Client: A tryptophan on a target helix stands out at this site, among loops rich in charged and aromatic residues. The target is a GP-PDE domain-containing protein from Gammaproteobacteria, and the design is an 82-residue minibinder.

Target sequence: MKFIAHRGLFQGPDKDKENNPDQIREALGKGFDVEINLRCDESNNLFLGHDYNQYPISKDFLLDSIDRFWIHCKDLEALNHINLFQDANYFWHQEDDYTLTSKNFVWVYPGKKLLKNSILVMPEWDMEVSKIKLDKEIFGVCSDYVLELRESNS

Starting binder: GLTDEQLNAIYEREIEILEREVEILEAFLKFLKEHFNVETDPEAKAATRLTYREVRKLEREIHRLRRAIRRRNGEPPVSPPL

Consultant: Every structure and outcome we discuss is a computed prediction, untested by experiment. Each design mutates the incumbent, the best binder so far, and is compared with it.

Client: How would you categorise alanine in place of Tyr52, on the binder's second helix: affinity-enhancing, affinity-reducing or affinity-neutral?

Consultant: Affinity-neutral, by prediction. The starting binder has no reliable placement on the target, so there are no old contacts to compare. Ala52 rests against target Pro13, but the start remains the incumbent.

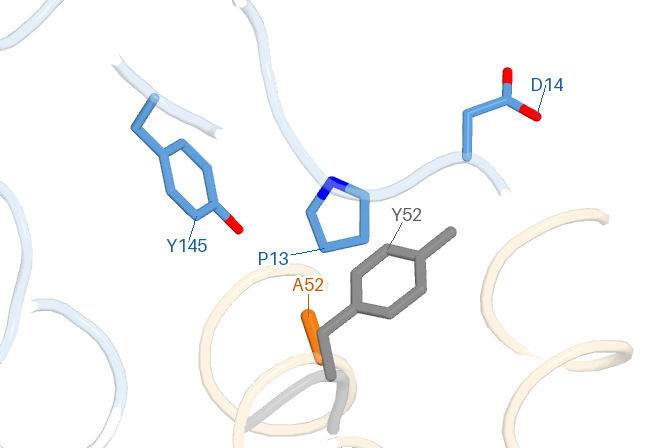
Alanine in place of Tyr52, with the old side chain gray, the new one orange, and target Pro13, Asp14 and Tyr145 blue. Dashes in these pictures mark polar contacts in a single prediction; the text goes by what most predictions agree on, which may be fewer bonds.

Client: Alanine in place of Arg49, on the same helix, would impair recognition of the target. True?

Consultant: True, predicted recognition is impaired, so Arg49 stays. Neither version settles into a trustworthy pose, which leaves no contacts to explain the drop.

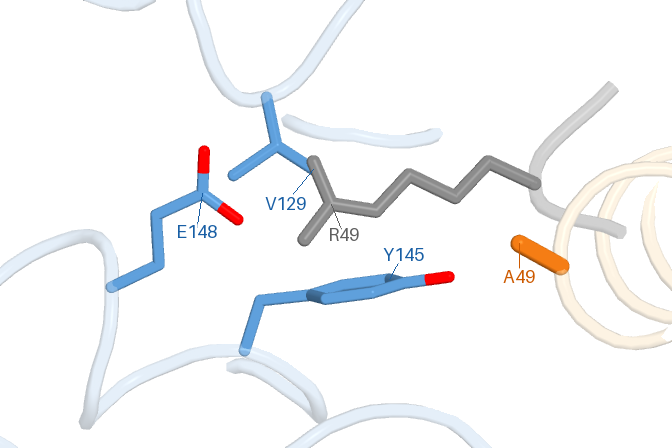
Alanine in place of Arg49, with target Val129, Tyr145 and Glu148.

Client: True or false: histidine in place of Arg56 on the second helix, with aspartate in place of Pro80 in the binder's tail loop, would boost affinity.

Consultant: True, predicted affinity goes up, and this becomes the incumbent. The binder now has a credible pose, with His56 against target Trp125 and Asp80 against target Gln94 and Tyr109. A ring may suit the tryptophan, and removing proline may free the tail, but neither mutation can be credited alone.

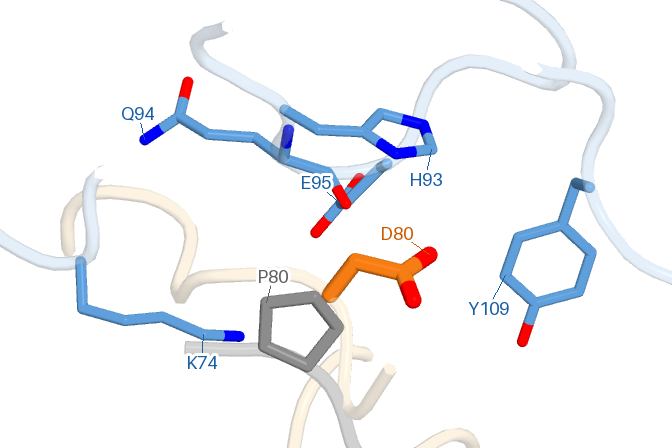
Aspartate in place of Pro80, with target Lys74, Gln94 and Tyr109.

Client: Does alanine in place of Arg67, further along the second helix, improve recognition?

Consultant: No, modelled recognition is essentially unaffected, and the incumbent stays. Arg67 lies against target Glu95 and forms a salt bridge with it, whereas alanine only grazes it. That bridge appears dispensable.

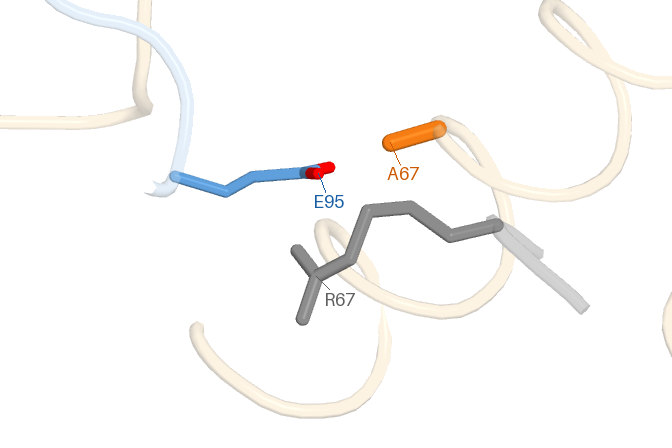
Alanine in place of Arg67, with target Glu95.

Client: Categorise asparagine in place of Arg49 together with glutamine in place of Arg71, both on the second helix.

Consultant: Affinity-reducing in the prediction, so both are dropped. Arg49 leans on target Tyr145 and pairs with target Glu148, while Arg71 only brushes target Glu95. The mutant cannot be placed reliably. I suspect the loss of Arg49's reach and charge, though the mutations are not separated.

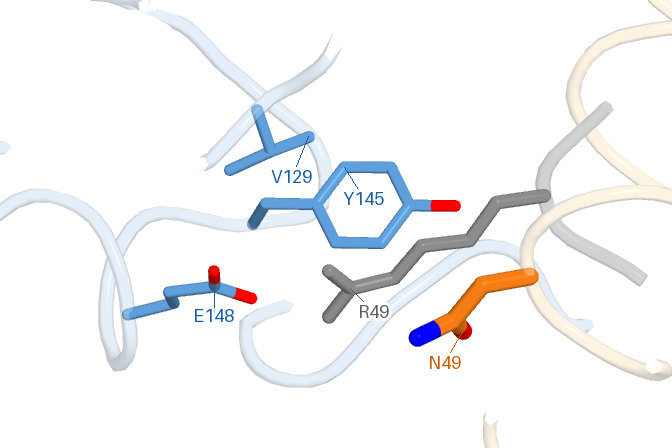
Asparagine in place of Arg49, with target Val129, Tyr145 and Glu148.

Client: Lysine in place of Tyr52, with glycine in place of Pro77 in the tail, would impair recognition. True?

Consultant: True, predicted recognition is severely impaired, and the incumbent stands. Tyr52 sits against target Pro13, and Pro77 skims target Gln94, but the mutant has no dependable pose. Lysine offers proline no flat face, and glycine may loosen the tail. Either could contribute.

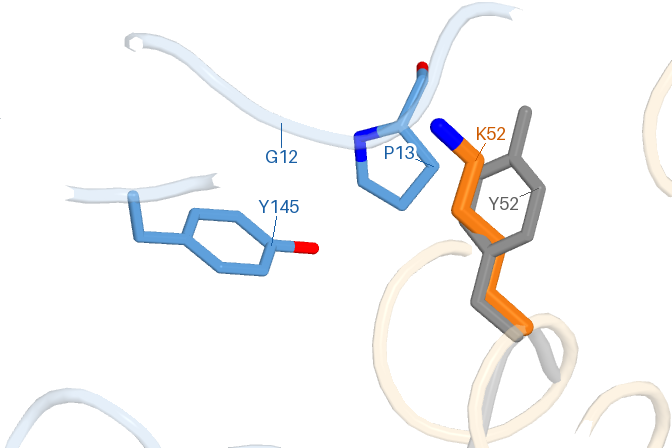
Lysine in place of Tyr52, laid onto the earlier design's pose, with target Gly12, Pro13 and Tyr145.

Client: True or false: tyrosine in place of His56, with phenylalanine in place of Leu82 at the tail's tip, would raise affinity.

Consultant: False; computed affinity goes down, and neither is kept. Tyr56 still meets target Trp125 and adds a hydrogen bond to target Asp144. Phe82 keeps leucine's target partners, Tyr109, Pro110, Val121 and Trp125, but its backbone loses a hydrogen bond to target Lys74. Binder Asp80 also leaves target Tyr109, so the added bulk may shift the tail.

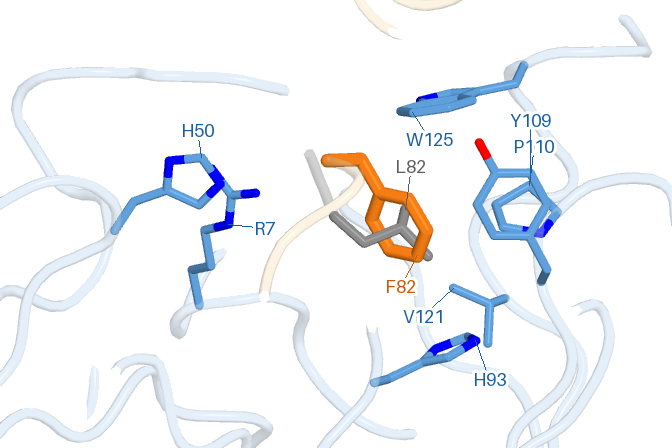
Phenylalanine in place of Leu82, with target Tyr109, Pro110, Val121 and Trp125.

Client: Does arginine in place of Pro77 confer improved recognition?

Consultant: No, predicted recognition is about the same, so Pro77 stays. Where proline hardly reaches target Gln94, arginine lies along target Glu95 and forms a salt bridge with target Asp96. Binder Arg70 and Val78 also gain bonds to that glutamate. The cost of taking polar groups out of water may cancel the benefit.

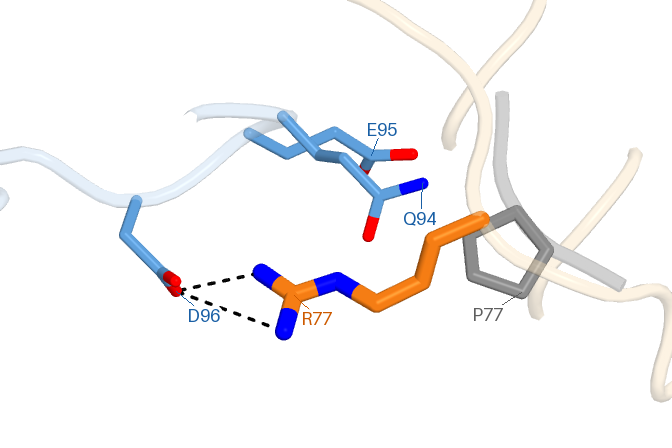
Arginine in place of Pro77, with target Gln94, Glu95 and Asp96.

Client: Which category fits tryptophan in place of Tyr52?

Consultant: Strongly affinity-enhancing, as modelled, and it becomes the incumbent. Tyrosine contacts target Pro13, while tryptophan spans both Pro13 and Lys15. Binder His56 also reaches that proline, although binder Arg60 loses its salt bridge to target Asp126. The broader ring plausibly covers the proline and the lysine's hydrocarbon stem. Tyrosine may simply fall short, which would fit its earlier tie with alanine.

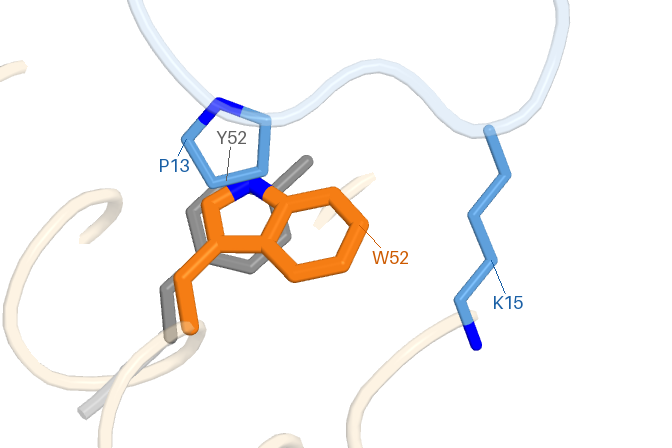
Tryptophan in place of Tyr52, with target Pro13 and Lys15.

Client: Asparagine in place of Glu59 on the second helix, with arginine in place of Ser79 in the tail, would impair recognition. True?

Consultant: True, recognition is predicted to suffer greatly, so both are discarded. Glu59 forms a salt bridge with target Lys15, while Asn59 finds no lasting partner. Ser79 nestles against target Lys74 and Trp92, hydrogen bonding to the target's His72 and the backbone of its Cys73, Lys74 and His93. Arg79 manages only a bond to the Lys74 backbone and contact with target Gln94. The lost charge pair, crowding of the tail, or both could be responsible.

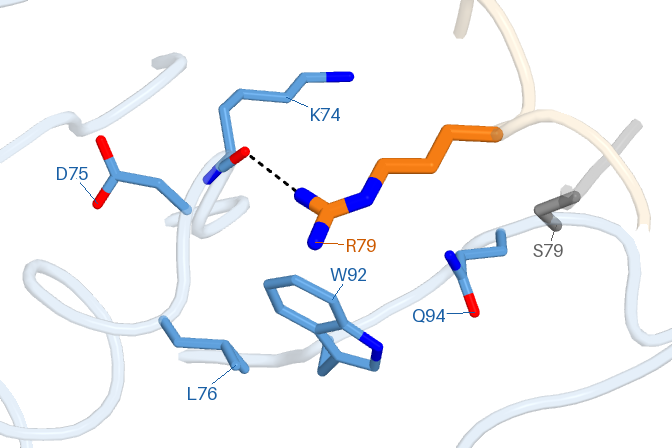
Arginine in place of Ser79, the old binder laid onto the new pose, with target Lys74, Trp92 and Gln94.

Client: True or false: lysine in place of Arg49 plus phenylalanine in place of Trp52 would boost affinity.

Consultant: False; expected affinity falls sharply, and the incumbent holds. Arg49 contacts target Val129 and Tyr145 while bridging to Glu148, and Trp52 covers target Pro13 and Lys15. With both replaced, no convincing pose emerges. Charge and aromatic character are preserved, so size and shape probably matter at one or both positions.

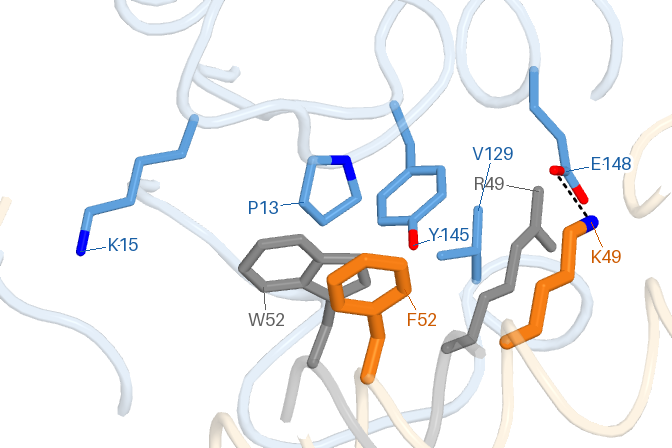
Lysine in place of Arg49 and phenylalanine in place of Trp52, with target Pro13, Lys15, Val129, Tyr145 and Glu148.

Client: Does asparagine in place of Thr48 on the second helix, with tyrosine in place of Val78 in the tail, improve recognition?

Consultant: Yes, predicted recognition improves, and both enter the incumbent. Position 48 has no persistent target contact either way. Val78 offers a backbone hydrogen bond to target Gln94, whereas Tyr78 lies against target Leu76, Trp92 and Gln94, and binder Ser79 takes over that bond. Binder Lys33 and Lys45 gain salt bridges to target Asp14 and Glu148, respectively, though some tail contacts disappear. A ring covering a largely nonpolar patch is the likelier cause, but it is not isolated.

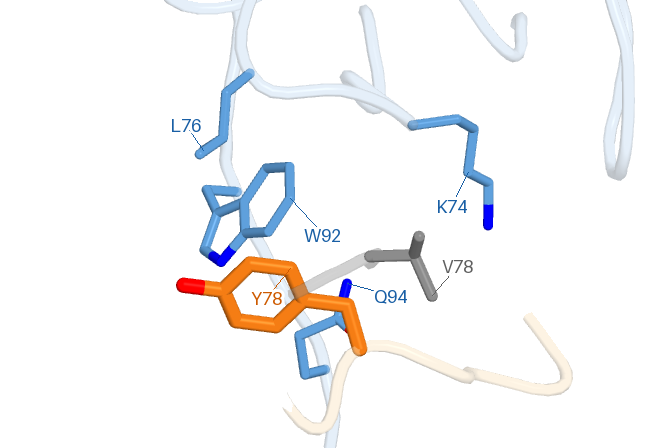
Tyrosine in place of Val78, with target Lys74, Leu76, Trp92 and Gln94.

Client: Categorise aspartate in place of Tyr11, on the first helix, combined with threonine in place of Leu82.

Consultant: Affinity-reducing, as computed, so neither carries forward. Position 11 makes no steady contact before or after. Thr82 retains target Pro110 and Trp125 but gives up target Tyr109 and Val121, along with a backbone hydrogen bond to target Arg7. Threonine may be too small and polar for this pocket, though an indirect effect of Asp11 is possible.

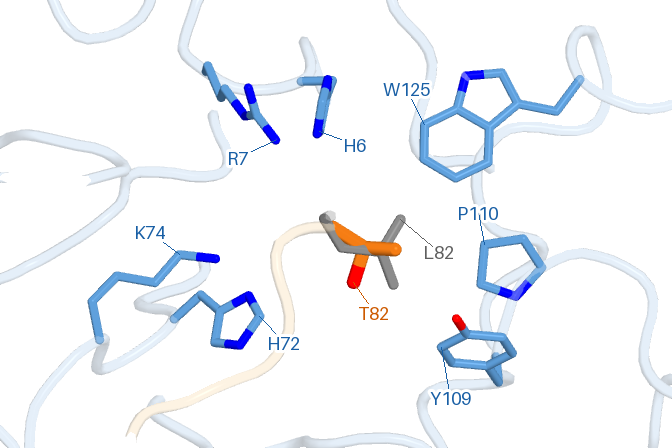
Threonine in place of Leu82, with target His6, Arg7, Tyr109, Pro110 and Trp125.

Client: Arginine in place of Ile24, on the first helix, would impair recognition. True?

Consultant: Not true; modelled recognition stays steady, and the incumbent is unchanged. Neither side chain engages the target consistently, which probably explains the tolerance.

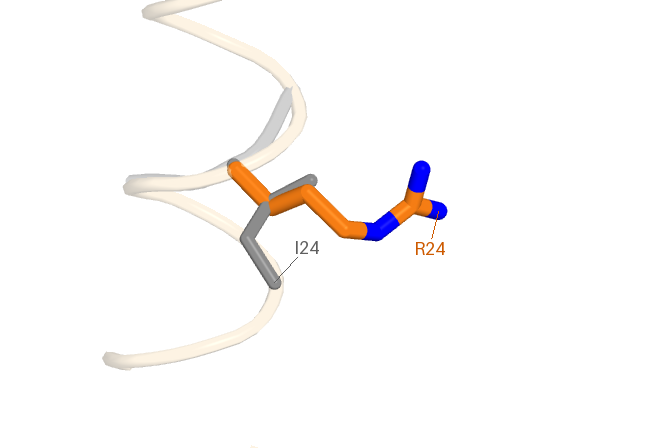
Arginine in place of Ile24, with no target residue close enough to draw.

Client: True or false: tyrosine in place of Phe31 on the first helix, with valine in place of Tyr78, would boost affinity.

Consultant: False; predicted affinity goes down, and the incumbent stays. Position 31 has no stable target partner in either form. Val78 recovers its backbone bond to target Gln94 but loses the ring's packing. Binder Pro77 now meets target Leu76 and Trp92, apparently without compensating. Since Asn48 is still present, this strengthens the case for Tyr78, although Tyr31 clouds the comparison.

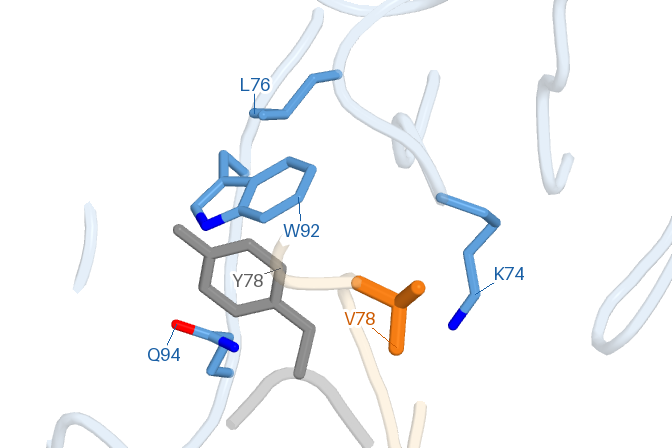
Valine in place of Tyr78, with target Lys74, Leu76, Trp92 and Gln94.

Client: Does tyrosine in place of Glu39, in the loop between the helices, with arginine in place of Tyr78, improve recognition?

Consultant: No, computed recognition worsens, and both are set aside. Tyr39 settles against target Gln11, which glutamate scarcely reaches. Arg78, however, leaves target Leu76 and Trp92 and only brushes Gln94 and Glu95. The lost ring plausibly outweighs the new loop contact.

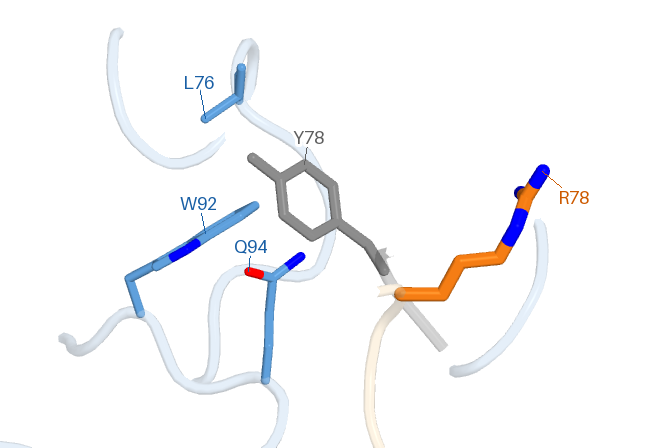
Arginine in place of Tyr78, with target Leu76, Trp92 and Gln94.

Client: How would you categorise tryptophan in place of His56 together with tyrosine in place of Arg71?

Consultant: Affinity-neutral in the model, so the incumbent remains. Trp56 keeps target Trp125 and adds Pro13 and Glu124. Tyr71 forfeits the salt bridge to target Glu95, and binder Lys45 loses its bridge to target Glu148. Gains and losses may cancel, or each may matter little.

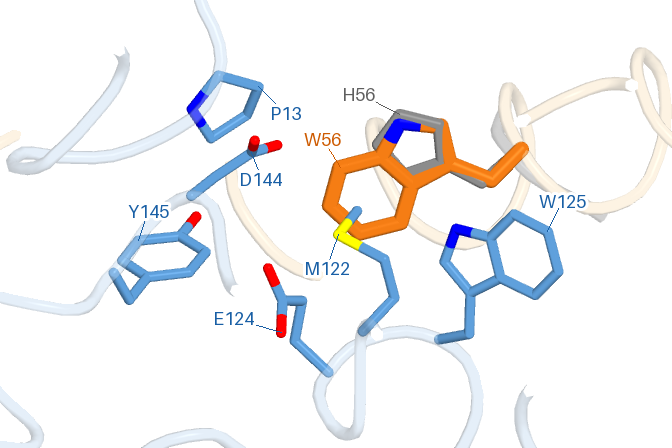
Tryptophan in place of His56, with target Pro13, Glu124 and Trp125.

Client: Tryptophan in place of His63 on the second helix, with threonine in place of Leu82, would impair recognition. True?

Consultant: True, predicted recognition is impaired, and neither is adopted. His63 grazes target His50, while Trp63 rests on target Glu95. Thr82 keeps the backbone bonds to target His6 and Arg7 but again loses Tyr109 and Val121, and binder Tyr78 comes off its patch. Both threonine designs fare worse, which points to leucine's packing, though each carries another mutation.

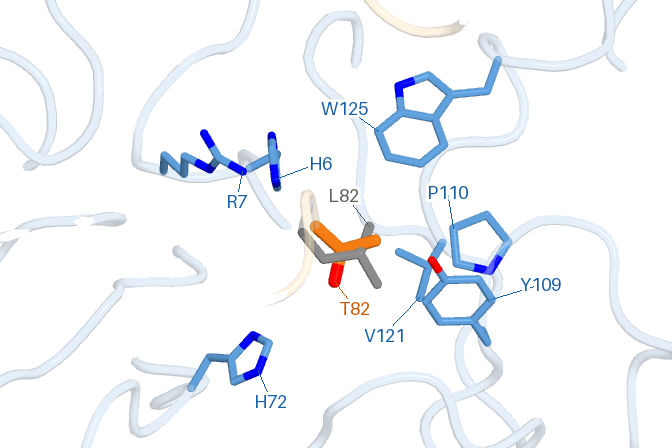
Threonine in place of Leu82, with target His6, Arg7, Tyr109, Val121 and Trp125.

Client: Which design is best overall?

Consultant: The incumbent carrying Asn48, Trp52, His56, Tyr78 and Asp80. It is predicted to bind far better than the start, and its interface is modelled with confidence.

Final binder: GLTDEQLNAIYEREIEILEREVEILEAFLKFLKEHFNVETDPEAKAANRLTWREVHKLEREIHRLRRAIRRRNGEPPYSDPL

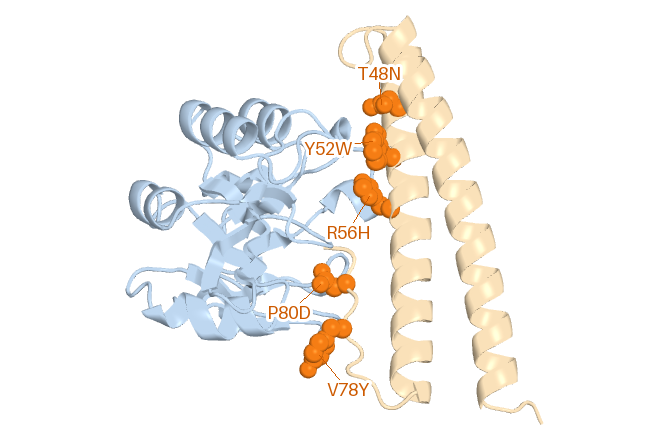
The whole final complex, with the target pale blue, the binder pale orange, and side chains that differ from the start as orange spheres.

Client: What does this target want from a binder?

Consultant: The predictions favor a helix and a tail that meet around target Trp125. On the helix, the clearest preference is tryptophan at 52, covering target Pro13 and Lys15. They also favor arginine at 49, combining packing on target Val129 and Tyr145 with a salt bridge to Glu148. Histidine at 56 suits target Trp125, with no demonstrated gain from larger rings, and glutamate at 59 complements target Lys15.

In the tail, they favor tyrosine at 78 over target Leu76 and Trp92, a small serine at 79, aspartate at 80 pairing with target Lys74, and leucine at 82 among target Tyr109, Pro110, Val121 and Trp125. These preferences, like those at 56 and 59, rest on paired mutations and are less certain.

They argue against replacing binder Arg49, shrinking Trp52, removing the ring at 78, crowding position 79, or putting threonine or phenylalanine at 82. Salt bridges around target Glu95 and Asp96 appear to add little predicted affinity, so a new contact alone is no reason to keep a mutation.